# Minibinder mutants against a gamma-butyrobetaine hydroxylase-like domain

The target was gamma-butyrobetaine hydroxylase-like N-terminal domain-containing protein.

Target sequence: MTTSTPNVTDLKLKRKSRILEISFDNGEQYQLTCEMLRVYSPSAEVHGHGNPKLVTHKKNVNITRIEPVGNYAVKIVFDDGHDTGLFSWQVLYDLATHQVELWEKYLARLRAEKASREPLIAMNIKYN

Starting minibinder: GVDVEALMAEYEVLPIVLDDDEPKVVPLILARRDGSAPARPAEFRFASEREADRFVREVRRLRALQAQ

Predicted starting complex, target first:
Amino acid sequence: MTTSTPNVTDLKLKRKSRILEISFDNGEQYQLTCEMLRVYSPSAEVHGHGNPKLVTHKKNVNITRIEPVGNYAVKIVFDDGHDTGLFSWQVLYDLATHQVELWEKYLARLRAEKASREPLIAMNIKYN
Amino acid sequence: GVDVEALMAEYEVLPIVLDDDEPKVVPLILARRDGSAPARPAEFRFASEREADRFVREVRRLRALQAQ
């Protein structure tokens, strides 16, 4: 039995809260942070050769543009310049429905590697 | 005015893409129902947020009817 993916009907970018709200044609609605979308962006640059690269310092990232790709996916362009992530309806639904588990795994990896979500704020810090 | 029934007779509206910093702008992703071209964005700009909201409600209403 194959698993069917519901189609996205609505995307609402909430810029102040850095949330993408996603509605599916099965009546379900989810909110994903821009950071989570950036961290789990399905691109070769994020996944690296054989081992997923840990994405850090993206707590305040926002989406600048959402572009259609075919009939069943969007490219999401982030304000840090990342524009290579292709988000199919299946990718979006998988992230939305597993977001709690995926986020906890991300946080655990940050702790294990002693890495930070905080932006790289360089102006006044770089003299220390 | 935009004739939403005529638009949606020719195009399937994939996601409605909204930006809460642009309440008068409704970008849609449109796919021709005859399959003759890939999906493309179309941006609809209104004089007021009320008009944009009315447009969005009509798109959602017609999409729901077409899904029956």

Every structure and change in binding described here was predicted by computation, and none was measured.

## The binder's first strand and adjoining loop

With Asp21→Glu in the binder, computed binding went up. This loop residue lay against the target's Arg15 both before and after. The longer side chain may bring its negative charge closer to the arginine, but no new contact explained the gain. The mutant became the parent sequence, the best design so far and the basis for further mutations.

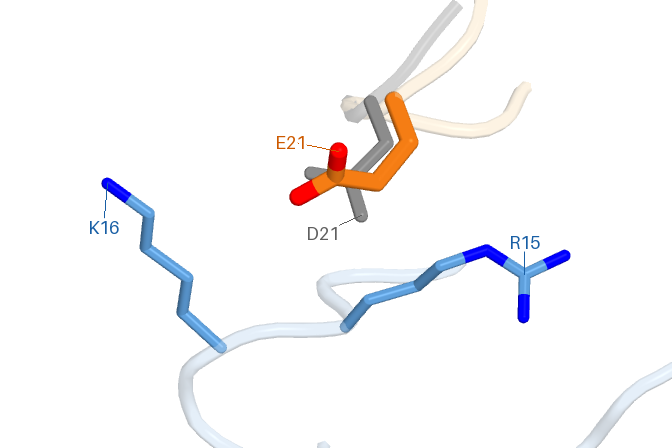
Asp21→Glu near the target's Arg15 and Lys16, with the old side chain gray, the new one orange and target residues blue. In every panel, a dashed line is a polar contact in that particular model; a bond that most other predictions lack is treated as absent in the text.

Pro15→Val, in the binder's first strand, was predicted to diminish binding. Proline had rested against the target's Val8 and Trp89. Valine instead formed backbone hydrogen bonds with the target's Thr9 and Leu11, previously the partners of binder Ile16. Unlike proline, valine has a backbone NH to donate, which may have let the strand slip out of register, pairing one residue off, in this parent sequence.

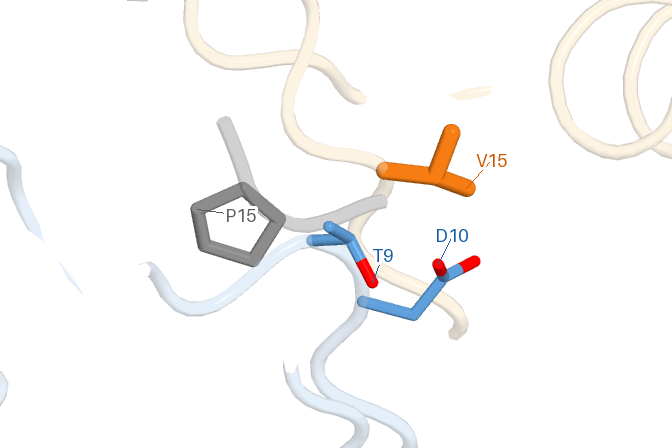
Pro15→Val near the target's Thr9 and Asp10, with the old binder superimposed on the new pose.

Leu18→Ile + Asp19→Asn + Arg60→His brought a large predicted loss. Leu18 had paired its backbone with the target's Leu11 and Leu13 and leaned on Lys12, while Asp19 and the helix residue Arg60 had formed salt bridges to the target's Arg15 and Asp10, respectively. The mutant could not be placed reliably. Removing both charges was a plausible cause, but the three effects could not be separated.

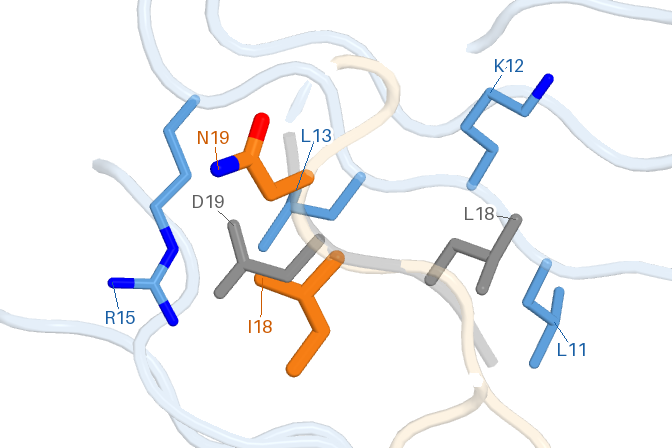
Leu18→Ile and Asp19→Asn with the target's Leu11, Lys12, Leu13 and Arg15.

Predicted affinity decreased sharply with Ile16→Lys. Isoleucine had sat against the target's Asp10, its backbone hydrogen-bonded to Thr9 and Leu11, and no dependable complex emerged without it. Although lysine could in principle pair with the aspartate, this position probably benefited more from a β-branched side chain, which favors an extended strand.

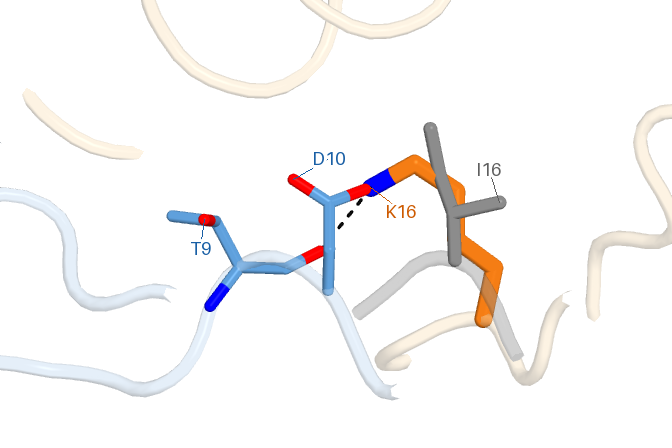
Ile16→Lys beside the target's Thr9 and Asp10.

For Leu14→Ile + Asp19→Glu + Glu21→Tyr, computed binding went down. Binder residue 14 moved from the target's Asn71 to Val8, Thr9, Asp10 and Trp89. Glu19 bonded to the target's backbone in place of the salt bridge to Arg15, and Tyr21 found no lasting partner. The strand appeared to have slipped again, though no single mutation could be blamed.

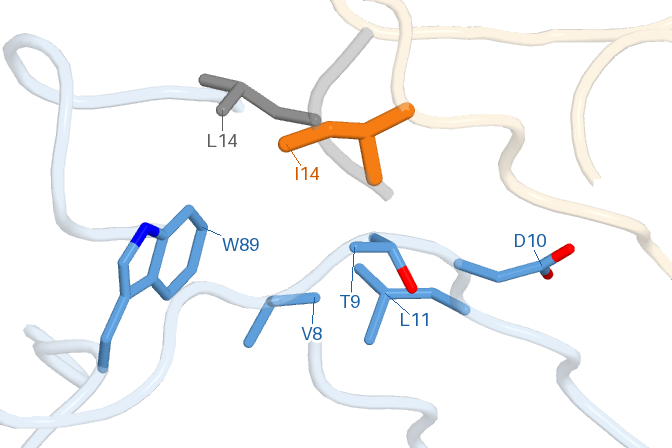
Leu14→Ile with the target's Val8, Thr9, Asp10, Leu11 and Trp89, the old binder overlaid on the new pose.

Asp19→Arg was predicted to diminish binding greatly. The aspartate had formed a salt bridge with the target's Arg15, and the mutant had no trustworthy binding mode. A long, positive side chain was probably a poor match for a stretch of target that also carries Lys12, Lys14 and Lys16.

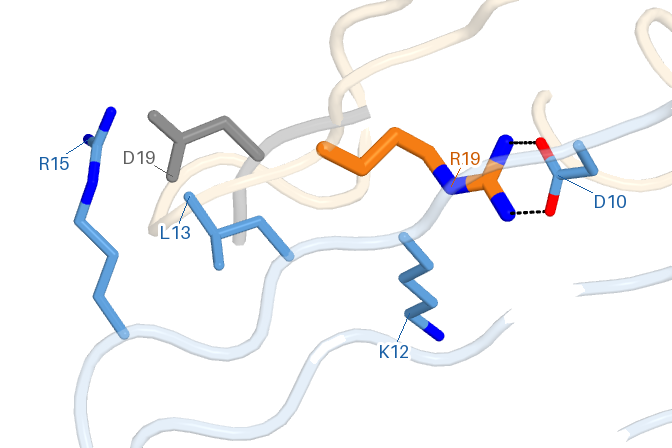
Asp19→Arg with the target's Asp10, Lys12, Leu13 and Arg15.

## The helix and the flanks of the site

Arg63→Lys, in the binder's second helix, gave a predicted loss. Lysine kept the contact with the target's Thr9 and the hydrogen bond to its backbone, but dropped the salt bridge to Asp10. The binder also moved, and its Ile16 lost a backbone bond to Thr9. Arginine's broad guanidinium group may engage both target residues more easily than a single amine can.

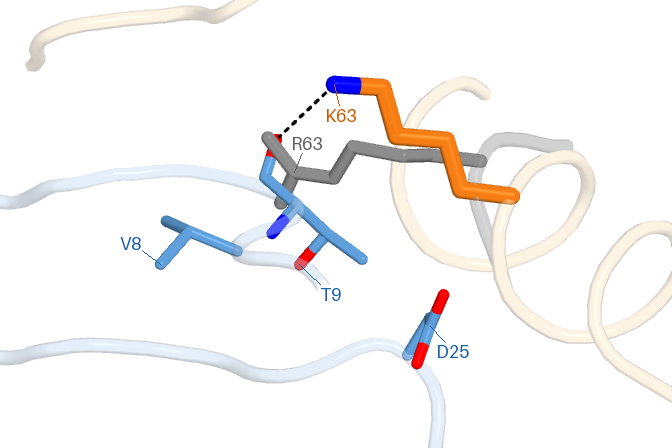
Arg63→Lys near the target's Val8, Thr9 and Asp25, with the old binder superimposed on the new pose.

Computed binding went down steeply with Pro41→Ala, in the binder's third strand. Proline had lain against the target's Pro68, whereas the alanine mutant yielded no reliable complex. In this parent sequence, the ring may have supplied nonpolar contact or backbone rigidity that a methyl group could not replace.

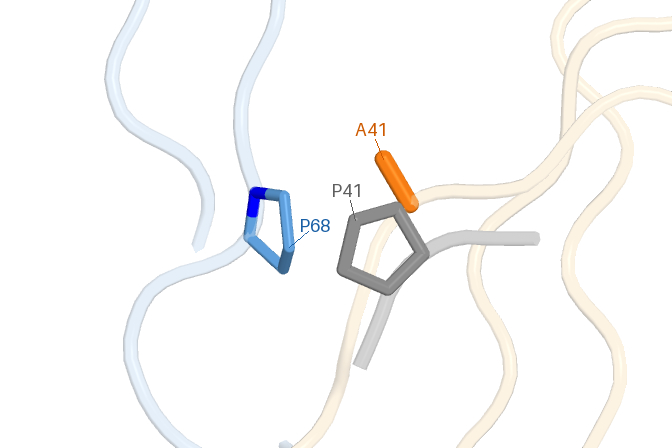
Pro41→Ala beside the target's Pro68.

With Leu14→Pro, predicted affinity decreased. Leucine had reached the target's Asn71, which proline only grazed. Binder Val17 gained contact with the target's Pro68, but Pro41 lost it, and the salt bridge from binder Arg63 to target Asp10 disappeared. Proline's constrained backbone may have distorted the start of the strand.

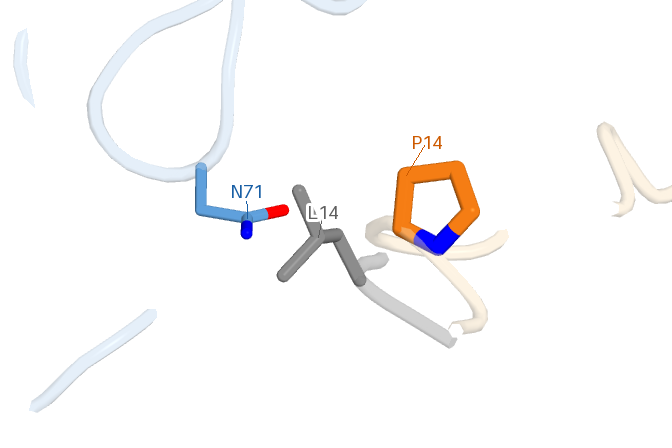
Leu14→Pro next to the target's Asn71.

Ala39→Leu, in the third strand, was predicted to diminish binding. Alanine had just brushed the target's Gly70 and Asn71, and leucine made fuller contact with Gly70. However, binder Leu14, Ile16 and Pro41 lost their contacts with the target's Asn71, Asp10 and Pro68, respectively. The extra bulk seemed to prop the surfaces apart.

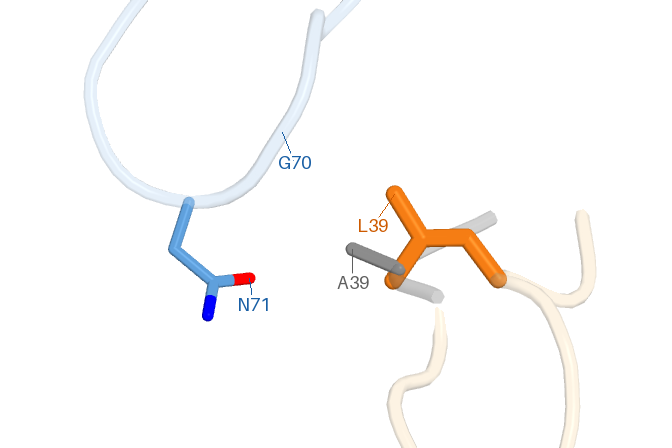
Ala39→Leu beside the target's Gly70 and Asn71.

## Along the target's edge strand

Asp19→Glu on its own produced a large predicted loss. The salt bridge to the target's Arg15 gave way to contacts with Lys12 and Lys14 and a backbone bond to Leu13. The whole strand was displaced, with binder Pro15 now bonding to the target's Leu11. Since the charge was unchanged, the added length probably favored a poorer register.

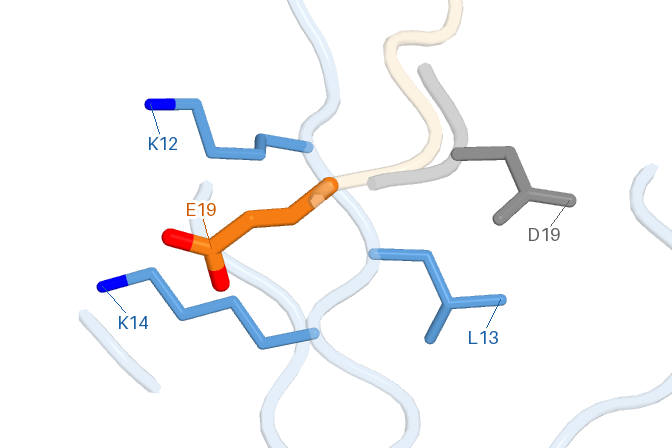
Asp19→Glu with the target's Lys12, Leu13 and Lys14, the old binder overlaid on the new pose.

Predicted affinity decreased markedly for Leu14→Asn + Leu18→Tyr + Ala31→Gly. Leu14 and, faintly, the second-strand Ala31 had touched the target's Asn71, while Leu18 had paired with Leu11 and Leu13 and rested on Lys12. No credible arrangement remained. Lost nonpolar surface, a bulky ring or a more flexible strand could each have contributed.

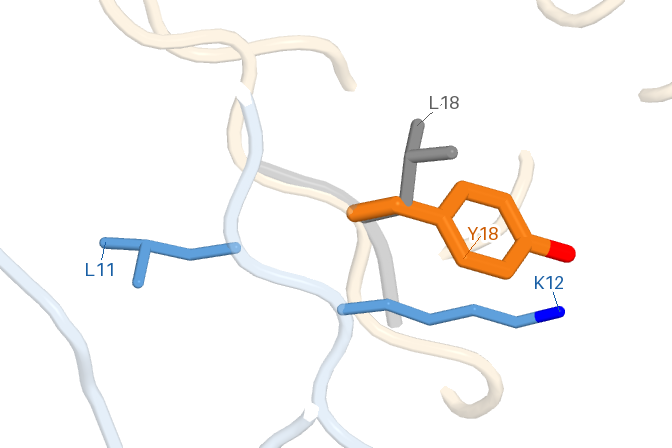
Leu18→Tyr near the target's Leu11 and Lys12.

Arg60→Tyr sent computed binding far down. The arginine had reached from the helix to form a salt bridge with the target's Asp10, and the mutant could not be positioned with confidence. Neutral tyrosine cannot replace that charge pairing, which suggested that the bridge helped anchor the binder.

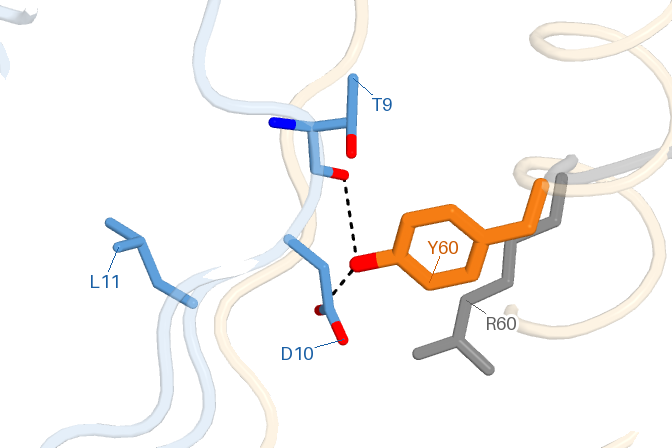
Arg60→Tyr with the target's Thr9, Asp10 and Leu11.

Asp19→Gln led to a predicted loss. Glutamine still reached the target's Arg15, but through a hydrogen bond in place of the salt bridge. The missing charge may have played a part, as may the length, since glutamine, like glutamate and arginine, is longer than aspartate.

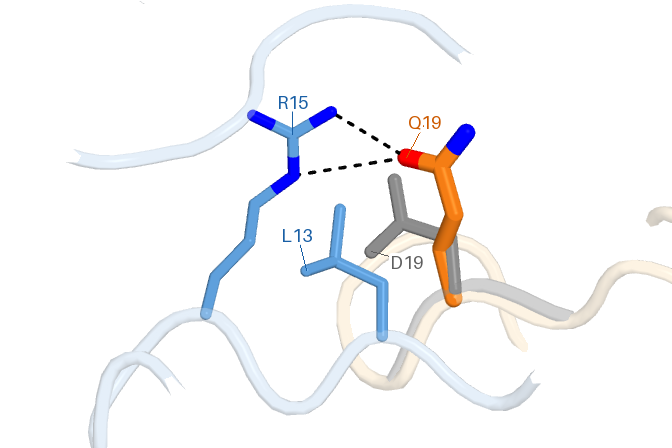
Asp19→Gln near the target's Leu13 and Arg15.

## The Pro68 patch and the paired strands

Ile29→Phe + Pro41→Ser + Arg50→Ala was predicted to boost binding. In the binder's second strand, Ile29 had touched only the target's Pro68, whereas phenylalanine spread across Ile66, Glu67, Pro68 and Val74. Ser41 kept the Pro68 contact, helix position 50 had no persistent partner in either form, and binder Ile16 lost touch with the target's Asp10. An aromatic ring covering a largely nonpolar patch was the likeliest explanation, but it was never tested alone. All three mutations entered the parent sequence.

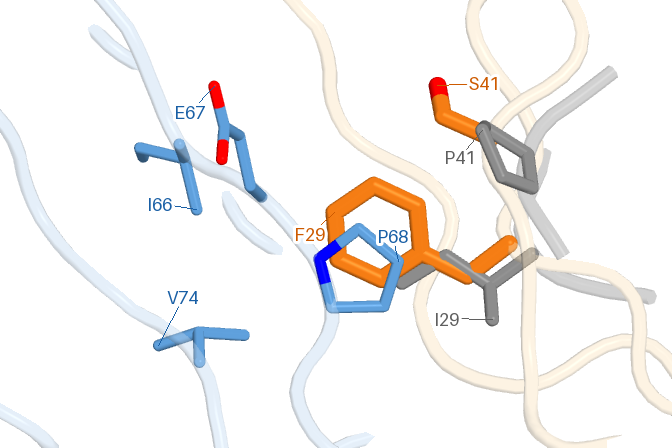
Ile29→Phe and Pro41→Ser with the target's Ile66, Glu67, Pro68 and Val74.

With Asp19→Asn + Pro38→Glu + Arg60→Leu, predicted affinity decreased greatly. Asn19 stayed against the target's Arg15 without a salt bridge, although binder Glu21 gained one. Loop residue 38 lost its faint contact with the target's Asn71, and Leu60 touched Thr9 in place of bridging to Asp10. Binder Phe29 also left the target's Ile66 and Val74. The result fitted a need for Arg60 without isolating it.

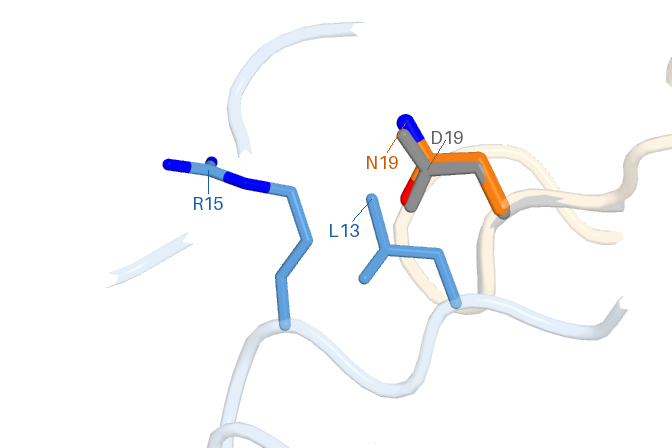
Asp19→Asn near the target's Leu13 and Arg15.

Pro15→Val, tried again in the current parent sequence, gave a large predicted gain. Proline had been touching the target's Val8, Leu11 and Trp89. Valine kept all three and added Thr9 and Asp10, while binder Ile16 regained its contact with Asp10. This time the strand held its register, perhaps because the intervening mutations had steadied the binder, letting a strand-favoring, hydrophobic residue settle into the site. Val15 was carried forward.

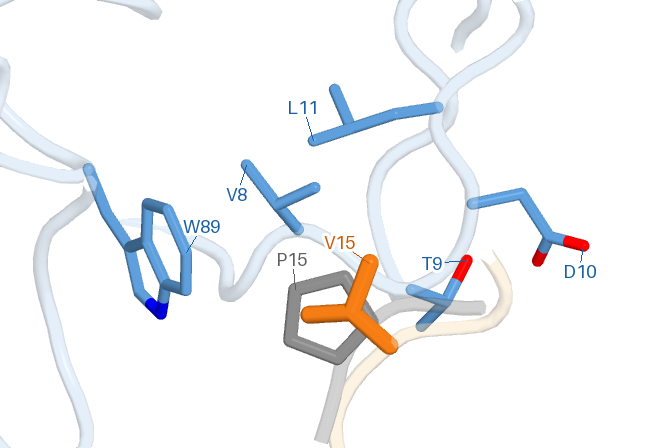
Pro15→Val with the target's Val8, Thr9, Asp10, Leu11 and Trp89.

Asp19→Thr left computed binding essentially unchanged. Threonine gave up the salt bridge to the target's Arg15 and only skimmed Leu13. Meanwhile, binder Asp20 gained a hydrogen bond to the backbone of the target's Lys16, and Glu21 came against that lysine, possibly compensating. The bridge was therefore dispensable here, at least with a short replacement. The parent sequence kept Asp19.

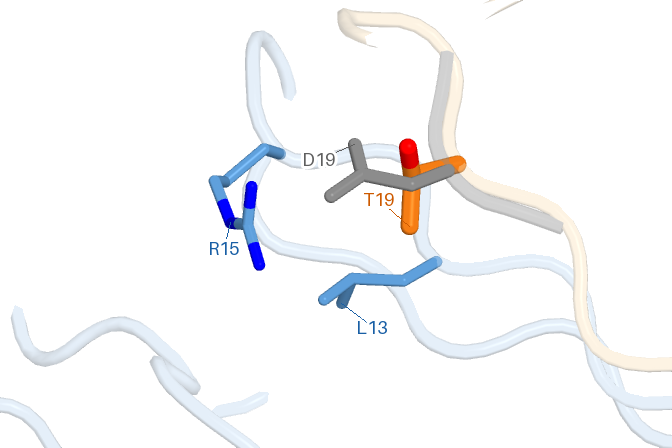
Asp19→Thr near the target's Leu13 and Arg15.

Predicted affinity held about level with Ser41→Ile. Both side chains lay against the target's Pro68, and the larger one gained no additional partner. With binder Phe29 covering the patch, position 41 may have mattered less than when alanine was tried. Ser41 was retained.

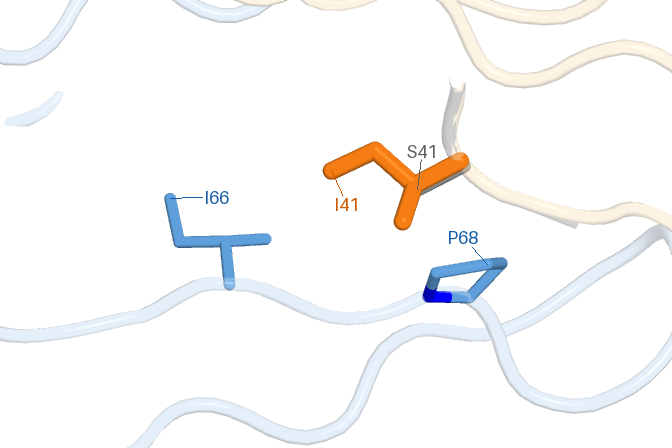
Ser41→Ile beside the target's Ile66 and Pro68.

## What the target wants from a binder

The best design carried Pro15→Val + Asp21→Glu + Ile29→Phe + Pro41→Ser + Arg50→Ala. Its computed binding was far above that of the starting binder, and its interface was modelled with confidence.

Final minibinder: GVDVEALMAEYEVLVIVLDDEEPKVVPLFLARRDGSAPARSAEFRFASEAEADRFVREVRRLRALQAQ

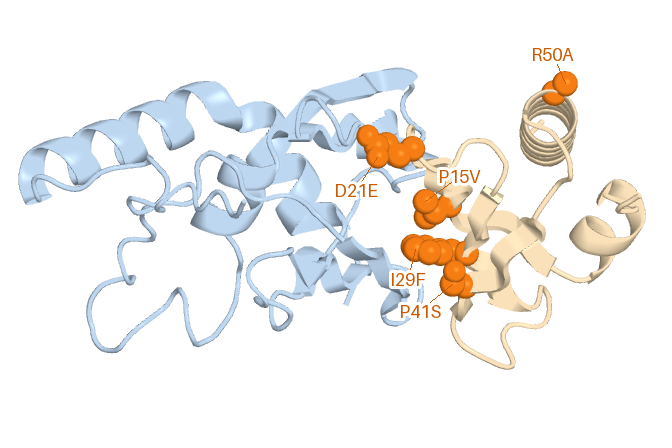
The final complex, with the target pale blue, the binder pale orange and side chains that differ from the start shown as orange spheres.

The predictions favored a binder strand held in register, with the backbones of Ile16, Leu18 and Asp20 bonded to the target's Thr9, Leu11 and Leu13. Position 16 preferred β-branched isoleucine to lysine. At position 15, valine suited the hydrophobic site formed by the target's Val8, Leu11 and Trp89, but only once the changes at binder positions 29, 41 and 50 were in place.

The models also favored arginines at binder positions 60 and 63 to engage the target's Asp10, and glutamate at 21 near its Arg15. Position 19 did best with a short side chain, either aspartate or, in the final background, threonine. The target's patch around Ile66, Pro68 and Val74 appeared to suit an aromatic ring at binder position 29, alongside which position 41 accepted serine or isoleucine. Near the target's Gly70 and Asn71, leucine at binder position 14 and a small residue at 39 were preferred.

The predictions argued against long side chains at position 19, replacing either arginine, proline at 14, bulk at 39 and alanine at 41 alongside Ile29. They also disfavored mutants that slid the strand along the target, even when it made new contacts there.